A minibinder against a mycobacterial ESAT-6-like protein

The surface this binder covers on its target, an ESAT-6-like protein from Mycobacteroides, is mostly helical. Leucines, valines and aromatic rings lie among charged side chains, with a tryptophan in a nearby loop.

Target sequence: MEQDLGAIVKAESDINGRHDELSTLTTRLQNECESVPHSVWQGGARQSFDQAVARLHDEMRKTNQSLAQIAEVMQGNRKHVEEEIANQQQSIGGIAN

Starting binder, 88 residues: PSKEQIREDLEKLKEFGEKYKDGKFTDEDRKELIALLKRLKERYPDARILVILFEVILLFMEAGDDKHPNVVNAAFALIFPILEGMAQ

A model of the two together, with the target as the first chain:
């Protein structure tokens, strides 16, 4: 029971960490792409580059949304397990006298 | 790095990208790709966009997260034209 809670907490932490790291990479990518001079790539090659960047940004956003939703589910699972443990402990301890 | 080295790196990444997209990507492929990307980060330290793209792919490979393939595929799709441009 408590070992199951530990596994849930670790899984939640891993998902939240992945979400946070991807969010950081998204910001870094945006900053670096804004600093690329248009004179470096021109014409059709620049249009293709911009489209690939926009697609990647969209997929990063969707993936972060998915990670956040998974983390929310794991948080709910953790809370239910914690409540069951607390109820079991309180039921045992409630036999005073 | 030389243009020949850039072309070699590009060919290796295309092979992994194709296997990943086609669903033929094994655990051994994952370990090999992790090692390759770590080497490439050291080979191209001043190519800041490339380093970020390598880190995006590494994030999912090291975590063993195969539930978000579209972001990995999109990262590969941006890597290829950057390396192609550098090899010209």
């Amino acid at each position: 029971m408590e070992q199951d809670l530990g596994a849930i907490v670790k899984a939640e932490s891993d998902i939240n960490g992945r979400h946070d790291e991807l969010s950081t990479l998204t910001t870094r990518l945006q900053n670096e792409c804004e600093s690329v001079p248009h004179s470096v790539w021109q014409g059709g090659a620049r249009q293709s580059f911009d489209q690939a960047v926009a697609r990647l940004h969209d997929e990063m956003r969707k993936t972060n949304q998915s990670l956040a939703q998974i983390a929310e589910v794991m948080q709910g699972n953790r809370k239910h397990v914690e409540e069951e443990i607390a109820n079991q402990q309180q039921s045992i301890g409630g036999i005073a006298n | 790095p030389s243009k020949e080295q850039i072309r070699e790196d590009l060919e290796k990444l295309k092979e992994f990208g194709e296997k990943y997209k086609d669903g033929k990507f094994t655990d051994e492929d994952r370990k090999e790709l992790i090692a390759l990307l770590k080497r490439l980060k050291e080979r191209y330290p001043d190519a800041r966009i490339l380093v970020i793209l390598f880190e995006v792919i590494l994030l999912f490979m090291e975590a063993g997260d195969d539930k978000h393939p579209n972001v990995v595929n999109a990262a590969f799709a941006l890597i290829f034209p950057i390396l192609e441009g550098m090899a010209q």

The binder meets this surface with its third and fourth helices and the loop between them. Every structure and every effect on binding here comes from computation, not experiment. Substitutions are always in the binder, and each variant is compared with the template, the best design so far.

Problem: What happens with isoleucine in place of Leu59, methionine in place of Phe60, phenylalanine in place of His68 and glutamine in place of Gly85?

Solution: The variant is predicted to weaken binding. Gln85 reaches target Trp41, but Ile59 loses target Leu22, Met60 only grazes target Arg18, Leu22 and Thr63, and Phe68 gives up a hydrogen bond to target Ser66. Looser packing around Leu22 may be responsible, though no substitution is isolated.

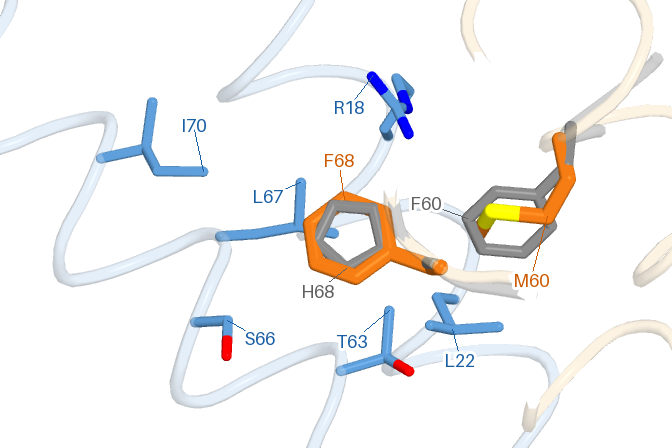
Phenylalanine in place of His68 and methionine in place of Phe60 near target Arg18, Leu22, Thr63 and Leu67, with old side chains gray, new ones orange and target residues blue. Only one of the repeated predictions is pictured each time, with dashes for its possible hydrogen bonds; the text goes by what most predictions agree on, which may be fewer bonds.

Problem: How does glutamate fare in place of Ile49, in the third helix?

Solution: It is predicted to be severely damaging, and no reliable bound arrangement emerges. Ile49 rests against target Glu32 and Cys33, so the substitution probably trades useful nonpolar packing for repulsion between two acids.

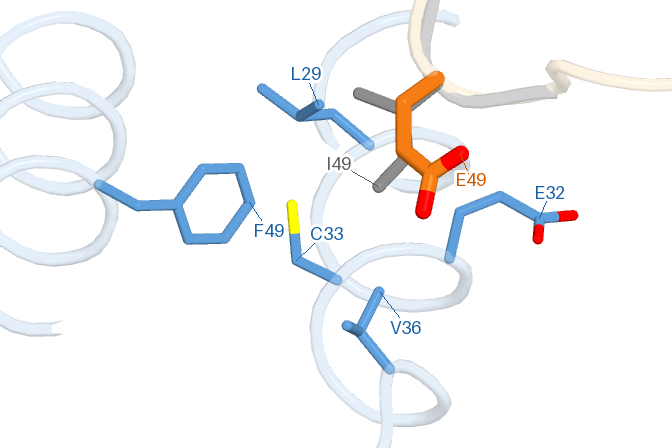
Glutamate in place of Ile49, overlaid on the template's pose, near target Glu32 and Cys33.

Problem: What about methionine in place of Ile49, alanine in place of Leu53, glutamine in place of Ala75 and histidine in place of Leu78?

Solution: These are expected to reduce affinity. Met49 keeps target Cys33 and exchanges Glu32 for Leu29 and Phe49. Ala53 loses its predecessor's faint contacts, and Gln75 merely brushes the target. His78 leaves target Phe49, Ala52 and Val53 for Leu56. Abandoning that hydrophobic patch is one plausible cost.

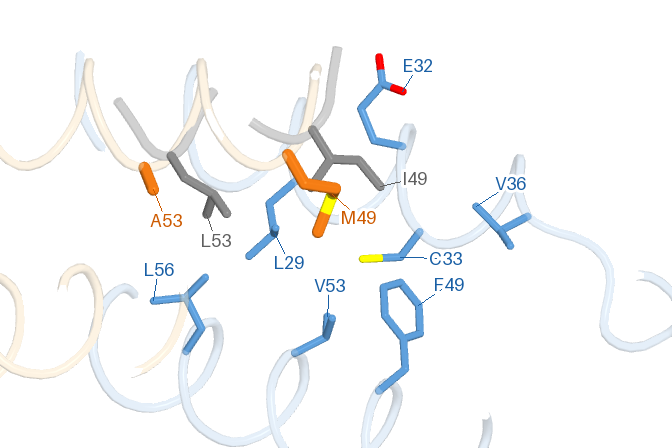
Methionine in place of Ile49 and alanine in place of Leu53, with target Leu29, Cys33, Phe49 and Leu56.

Problem: What does tyrosine do in place of His68, in the connecting loop?

Solution: It is predicted to diminish binding sharply. Tyrosine still lies against target Thr63 and Leu67, but touches Ser66 without histidine's hydrogen bond. Binder Val71 also loses target Thr63, and binder Ile82 loses target Phe49, suggesting a shift in how this template sits.

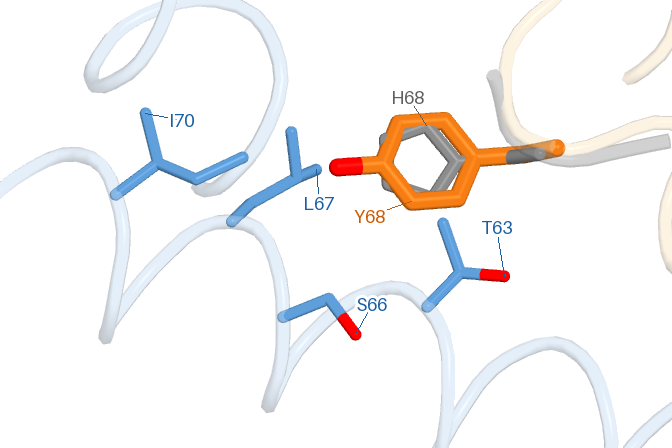
Tyrosine in place of His68 beside target Thr63, Ser66 and Leu67.

Problem: What follows from tyrosine in place of Ile49, glutamine in place of Glu55, tryptophan in place of Ala74 and asparagine in place of Ala75?

Solution: The set is predicted to weaken binding greatly, and the complex cannot be modelled with confidence. Glutamine cannot keep Glu55's salt bridge to target Arg28. The large rings may also crowd the interface, where Ala74 lies against target Leu56 and Glu59, but the cause remains uncertain.

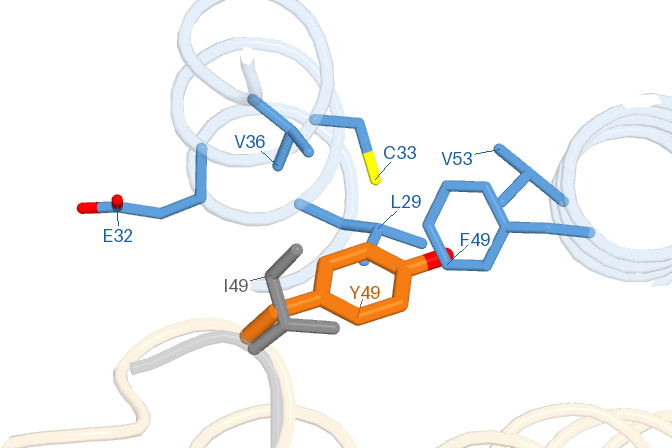
Tyrosine in place of Ile49, superimposed on the template's pose, near target Glu32, Cys33 and Phe49.

Problem: How does the binder respond to threonine in place of Ile52, phenylalanine in place of His68, serine in place of Ala74 and valine in place of Pro81?

Solution: This variant is predicted to strengthen binding and becomes the template. Where isoleucine only packed, Thr52 hydrogen-bonds to target Arg28 and Glu32 while still touching Leu29, a sensible match for a partly charged site. Phe68 covers target Thr63, Ser66 and Leu67, and Ser74 keeps alanine's contacts. Val81 reaches target Phe49, and removing proline may steady the fourth helix. The credit belongs to the group.

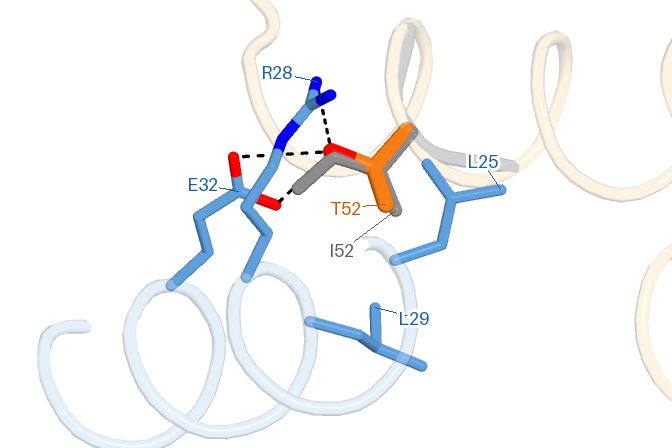
Threonine in place of Ile52 among target Leu25, Arg28, Leu29 and Glu32.

Problem: What is the effect of isoleucine alone in place of Leu59?

Solution: It is expected to reduce affinity substantially. Isoleucine keeps target Arg18, Glu21 and Leu22 and even adds Leu25, so the contacts do not explain the loss. Branching close to the backbone may suit this helical site less well.

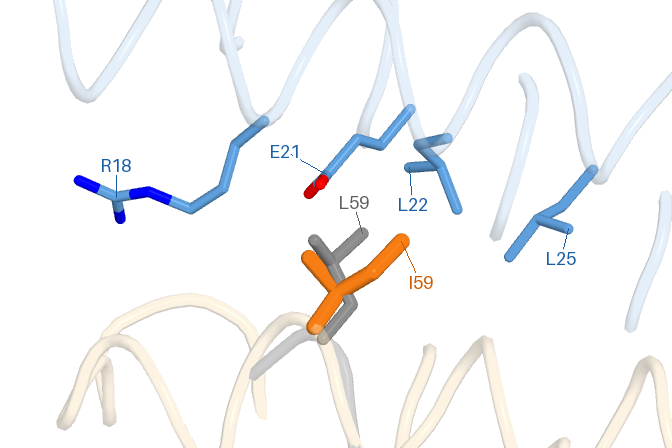
Isoleucine in place of Leu59 against target Arg18, Glu21, Leu22 and Leu25.

Problem: What happens in the loop with glutamate in place of Asp65?

Solution: The substitution is predicted to diminish binding. The salt bridge to target Arg18 survives, but the packing against that arginine goes, and binder Ile82 cedes target Trp41 to binder Val81. The shorter acid may hold the arginine more snugly.

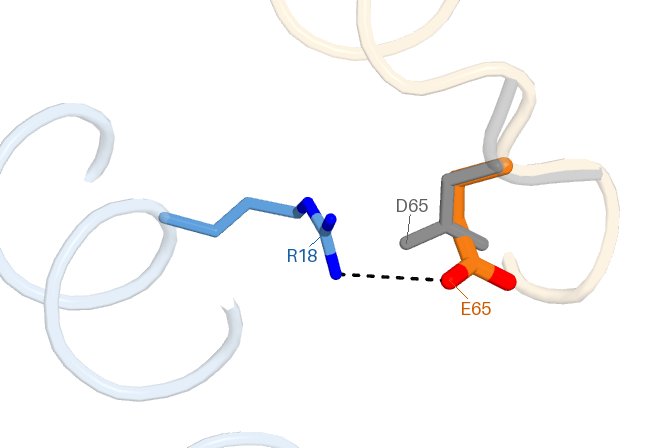
Glutamate in place of Asp65 beside target Arg18.

Problem: What about histidine in place of Gly85, near the end of the fourth helix?

Solution: Histidine is predicted to boost binding and is carried forward. Glycine scarcely touches target Trp41, whereas the new ring packs against it and hydrogen-bonds to the backbone of target Val40. Binder Val81 gains Trp41 too. A ring with polar nitrogens seems suited to an aromatic neighbor beside available backbone.

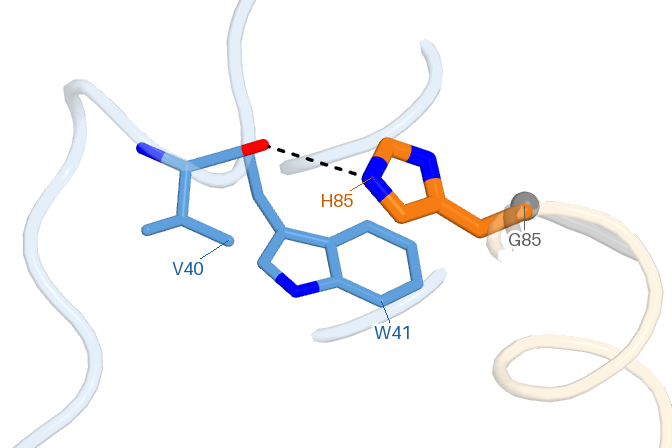
Histidine in place of Gly85 with target Val40 and Trp41.

Problem: What comes of tyrosine in place of both Leu59 and Phe60, with leucine in place of both Ile82 and His85?

Solution: The combination is predicted to be highly damaging. The tyrosines add hydrogen bonds to the target's Arg18 backbone and Thr63, but Tyr60 loses target Arg18 and Leu22. Leu82 loses target Phe49, and Leu85 cannot bond to target Val40. The new bonds apparently fail to repay these losses.

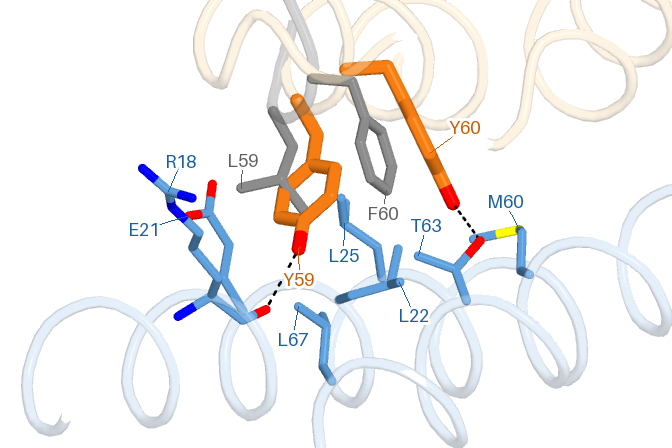
Tyrosines in place of Leu59 and Phe60 near target Arg18, Leu22 and Thr63.

Problem: How does leucine fare in place of Val81?

Solution: It is predicted to be tolerated, with essentially no change, so valine stays. Packing against target Trp41 and Phe49 gives way to light touches on these and on Ser48 and Ala52, while binder Ile82 loses Trp41. Wider reach may offset a looser fit.

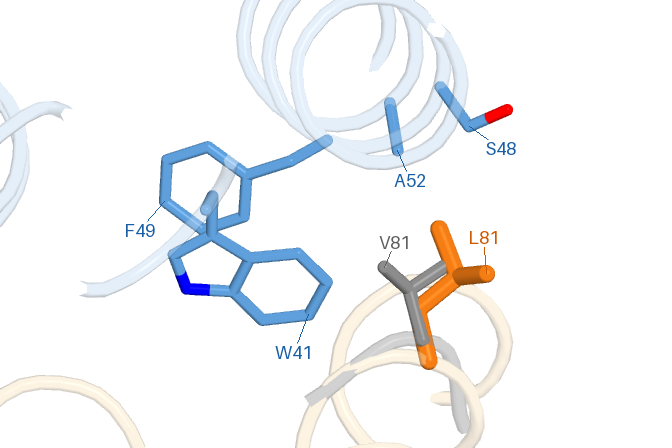
Leucine in place of Val81 with target Trp41, Ser48, Phe49 and Ala52.

Problem: And threonine in place of Ile49?

Solution: This is predicted to weaken binding. Isoleucine sits firmly against target Glu32 and Cys33, while threonine only skims these and Leu29. It shares isoleucine's branching but is probably too small and polar to fill the site.

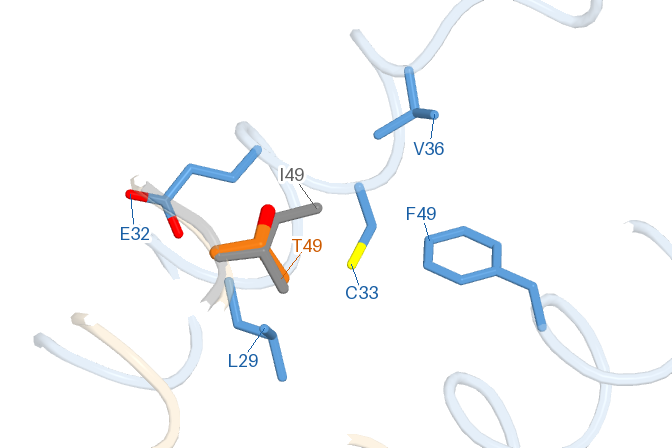
Threonine in place of Ile49 near target Leu29, Glu32 and Cys33.

Problem: What results from arginine in place of Ala63, alanine in place of Val71, isoleucine in place of Leu78 and phenylalanine in place of His85?

Solution: The variant is expected to reduce affinity greatly, with no trustworthy model of the complex. Arg63 would bring positive charge near target Arg18, and Ala71 offers less bulk to target Glu59, Met60 and Thr63. Ile78 reshapes the side chain facing target Phe49, and Phe85 cannot bond to target Val40. Any of these could contribute.

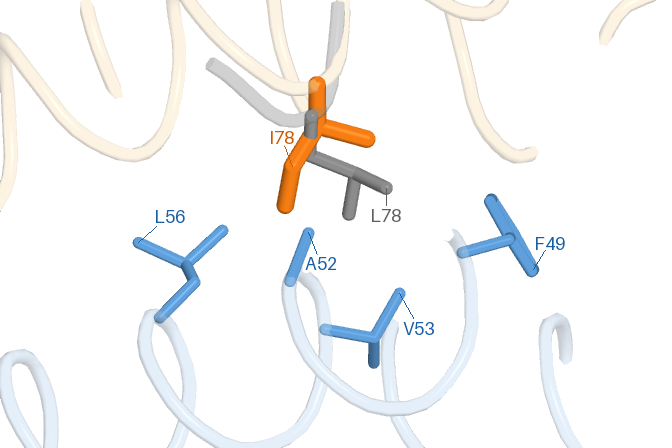
Isoleucine in place of Leu78 with target Phe49, Ala52, Val53 and Leu56.

Problem: What does valine do in place of His85?

Solution: It is predicted to diminish binding markedly. Valine still touches target Trp41 but loses the hydrogen bond to the target's Val40 backbone. With no other substitution present, this suggests that histidine's polar ring supplies something simple nonpolar contact cannot.

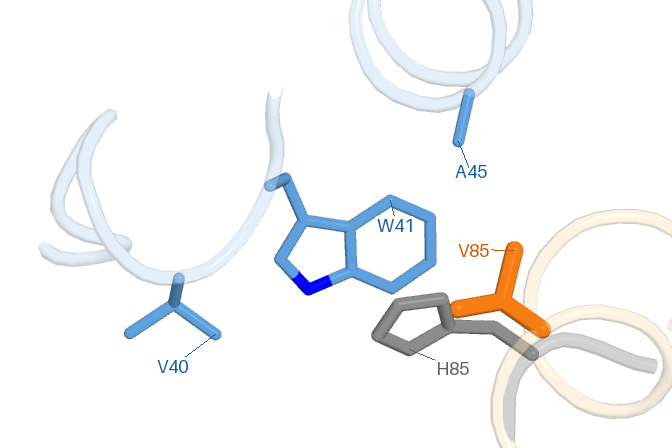
Valine in place of His85 near target Val40 and Trp41.

Problem: What happens with glutamate in place of Leu53 and tryptophan in place of Leu78?

Solution: The pair is predicted to be very damaging. Glu53 loses target Leu29 and puts charge in nonpolar surroundings. Trp78 keeps leucine's partners and adds target Leu29, Cys33 and Leu56, but binder Val81 and Ile82 both lose target Phe49. The bulky ring may displace its neighbors, though either substitution could dominate.

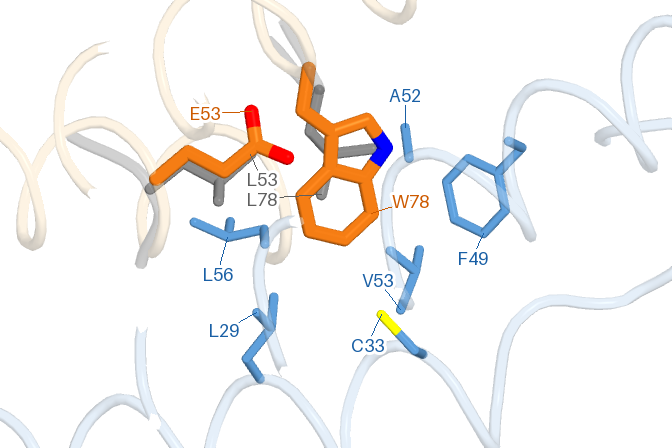
Tryptophan in place of Leu78 and glutamate in place of Leu53, with target Leu29, Cys33, Phe49 and Leu56.

Problem: What about alanine in place of Met61 and tyrosine in place of Ile82?

Solution: Together they are expected to enhance affinity, and both enter the template. Position 61 has no persistent target contact before or after. Tyr82 keeps target Trp41 and loses target Phe49. Packing between two aromatic rings could help, but the contacts leave the gain unexplained and neither substitution is tested alone.

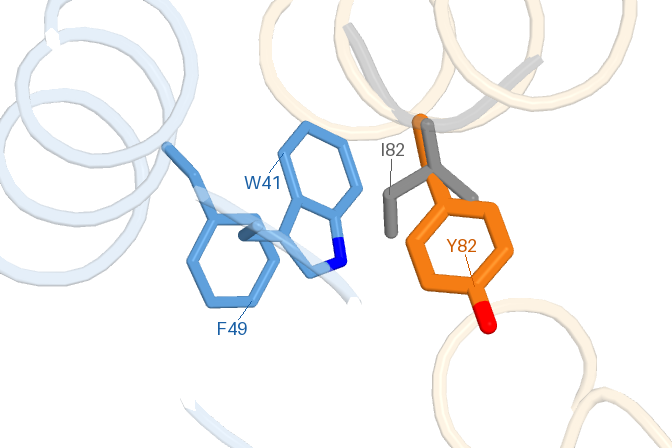
Tyrosine in place of Ile82 beside target Trp41 and Phe49.

Problem: What follows from phenylalanine in place of Leu59, methionine in place of Asp65, threonine in place of Phe68 and tyrosine in place of Val81?

Solution: These are predicted to weaken binding considerably. Phe59 adds target Leu25, and Tyr81 adds target Ser48 and a hydrogen bond to the target's Ala45 backbone. However, Met65 and Thr68 make no lasting target contact. Losing both the salt bridge to target Arg18 and the loop's aromatic packing probably outweighs the additions.

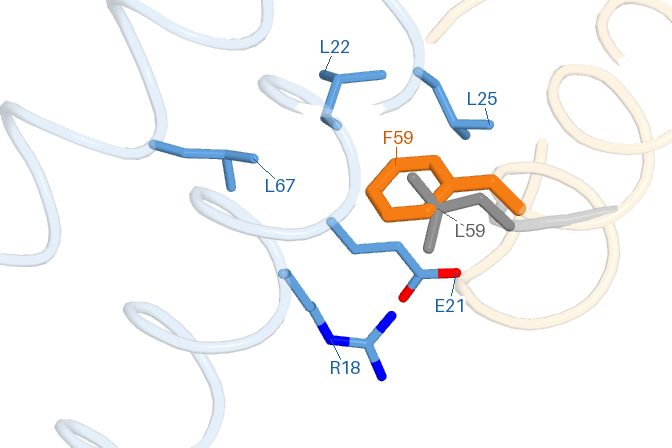
Phenylalanine in place of Leu59 with target Arg18, Glu21, Leu22 and Leu25.

Problem: How does the binder respond to tyrosine in place of Phe68 and glutamine in place of Ala75?

Solution: The pair is predicted to be tolerated, leaving binding about level, and is not kept. Tyr68 retains phenylalanine's contacts and hydrogen-bonds to target Ser66, while Gln75 packs against target Leu56, which alanine only brushes. The contacts do not show why nothing is gained. Tyrosine's earlier predicted penalty, relative to histidine, arose in a different setting and may not generalize.

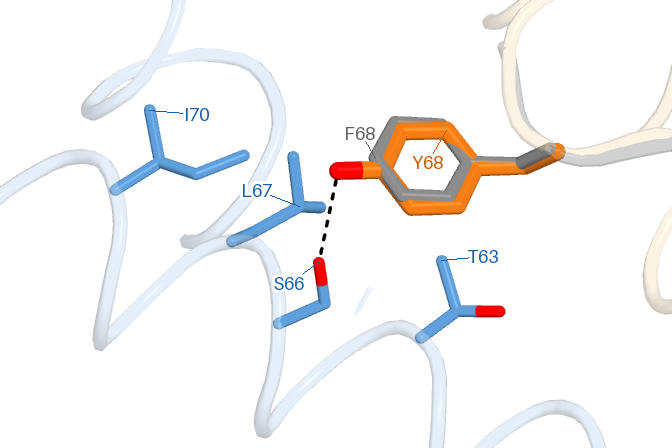
Tyrosine in place of Phe68 beside target Thr63, Ser66 and Leu67.

The best design overall therefore carries Thr52, Ala61, Phe68, Ser74, Val81, Tyr82 and His85. It is predicted to bind far more strongly than the starting binder, and its interface is modelled with confidence.

Final sequence: PSKEQIREDLEKLKEFGEKYKDGKFTDEDRKELIALLKRLKERYPDARILVTLFEVILLFAEAGDDKFPNVVNSAFALIFVYLEHMAQ

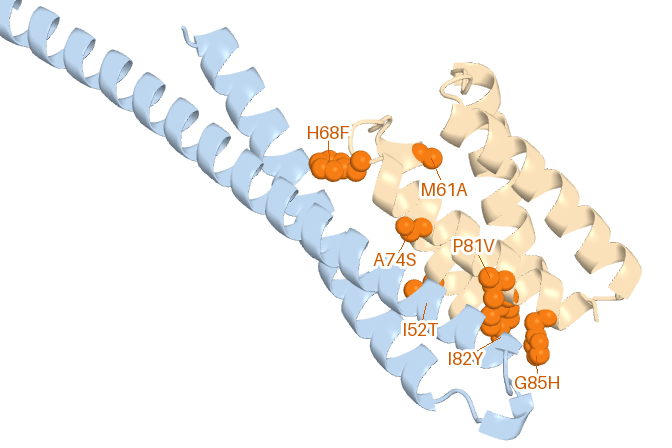
The final complex, with the target pale blue, the binder pale orange and side chains that differ from the start as orange spheres.

What does this target want from a binder? The predictions favor closely fitted hydrophobic side chains: Ile49 against target Cys33, Leu59 and Phe60 around target Leu22, Val71 against target Met60, and Leu78 on target Phe49, Ala52 and Val53. Single substitutions support Ile49 and Leu59, while the case for the others rests on combined changes.

They also favor well-placed polar partners, most clearly the short acid Asp65 at target Arg18 and His85 at the target's Val40 backbone. With less certainty, they support Thr52 at target Arg28 and Glu32, Glu55 at target Arg28, a ring at binder position 68, and Val81 and Tyr82 around target Trp41.

The modelled results argue against glutamate or threonine at binder position 49, isoleucine at 59, a longer acid at 65 and a purely nonpolar side chain at 85. They also caution against adding bulk simply to make more contacts, since on this surface fit appears to matter more than reach.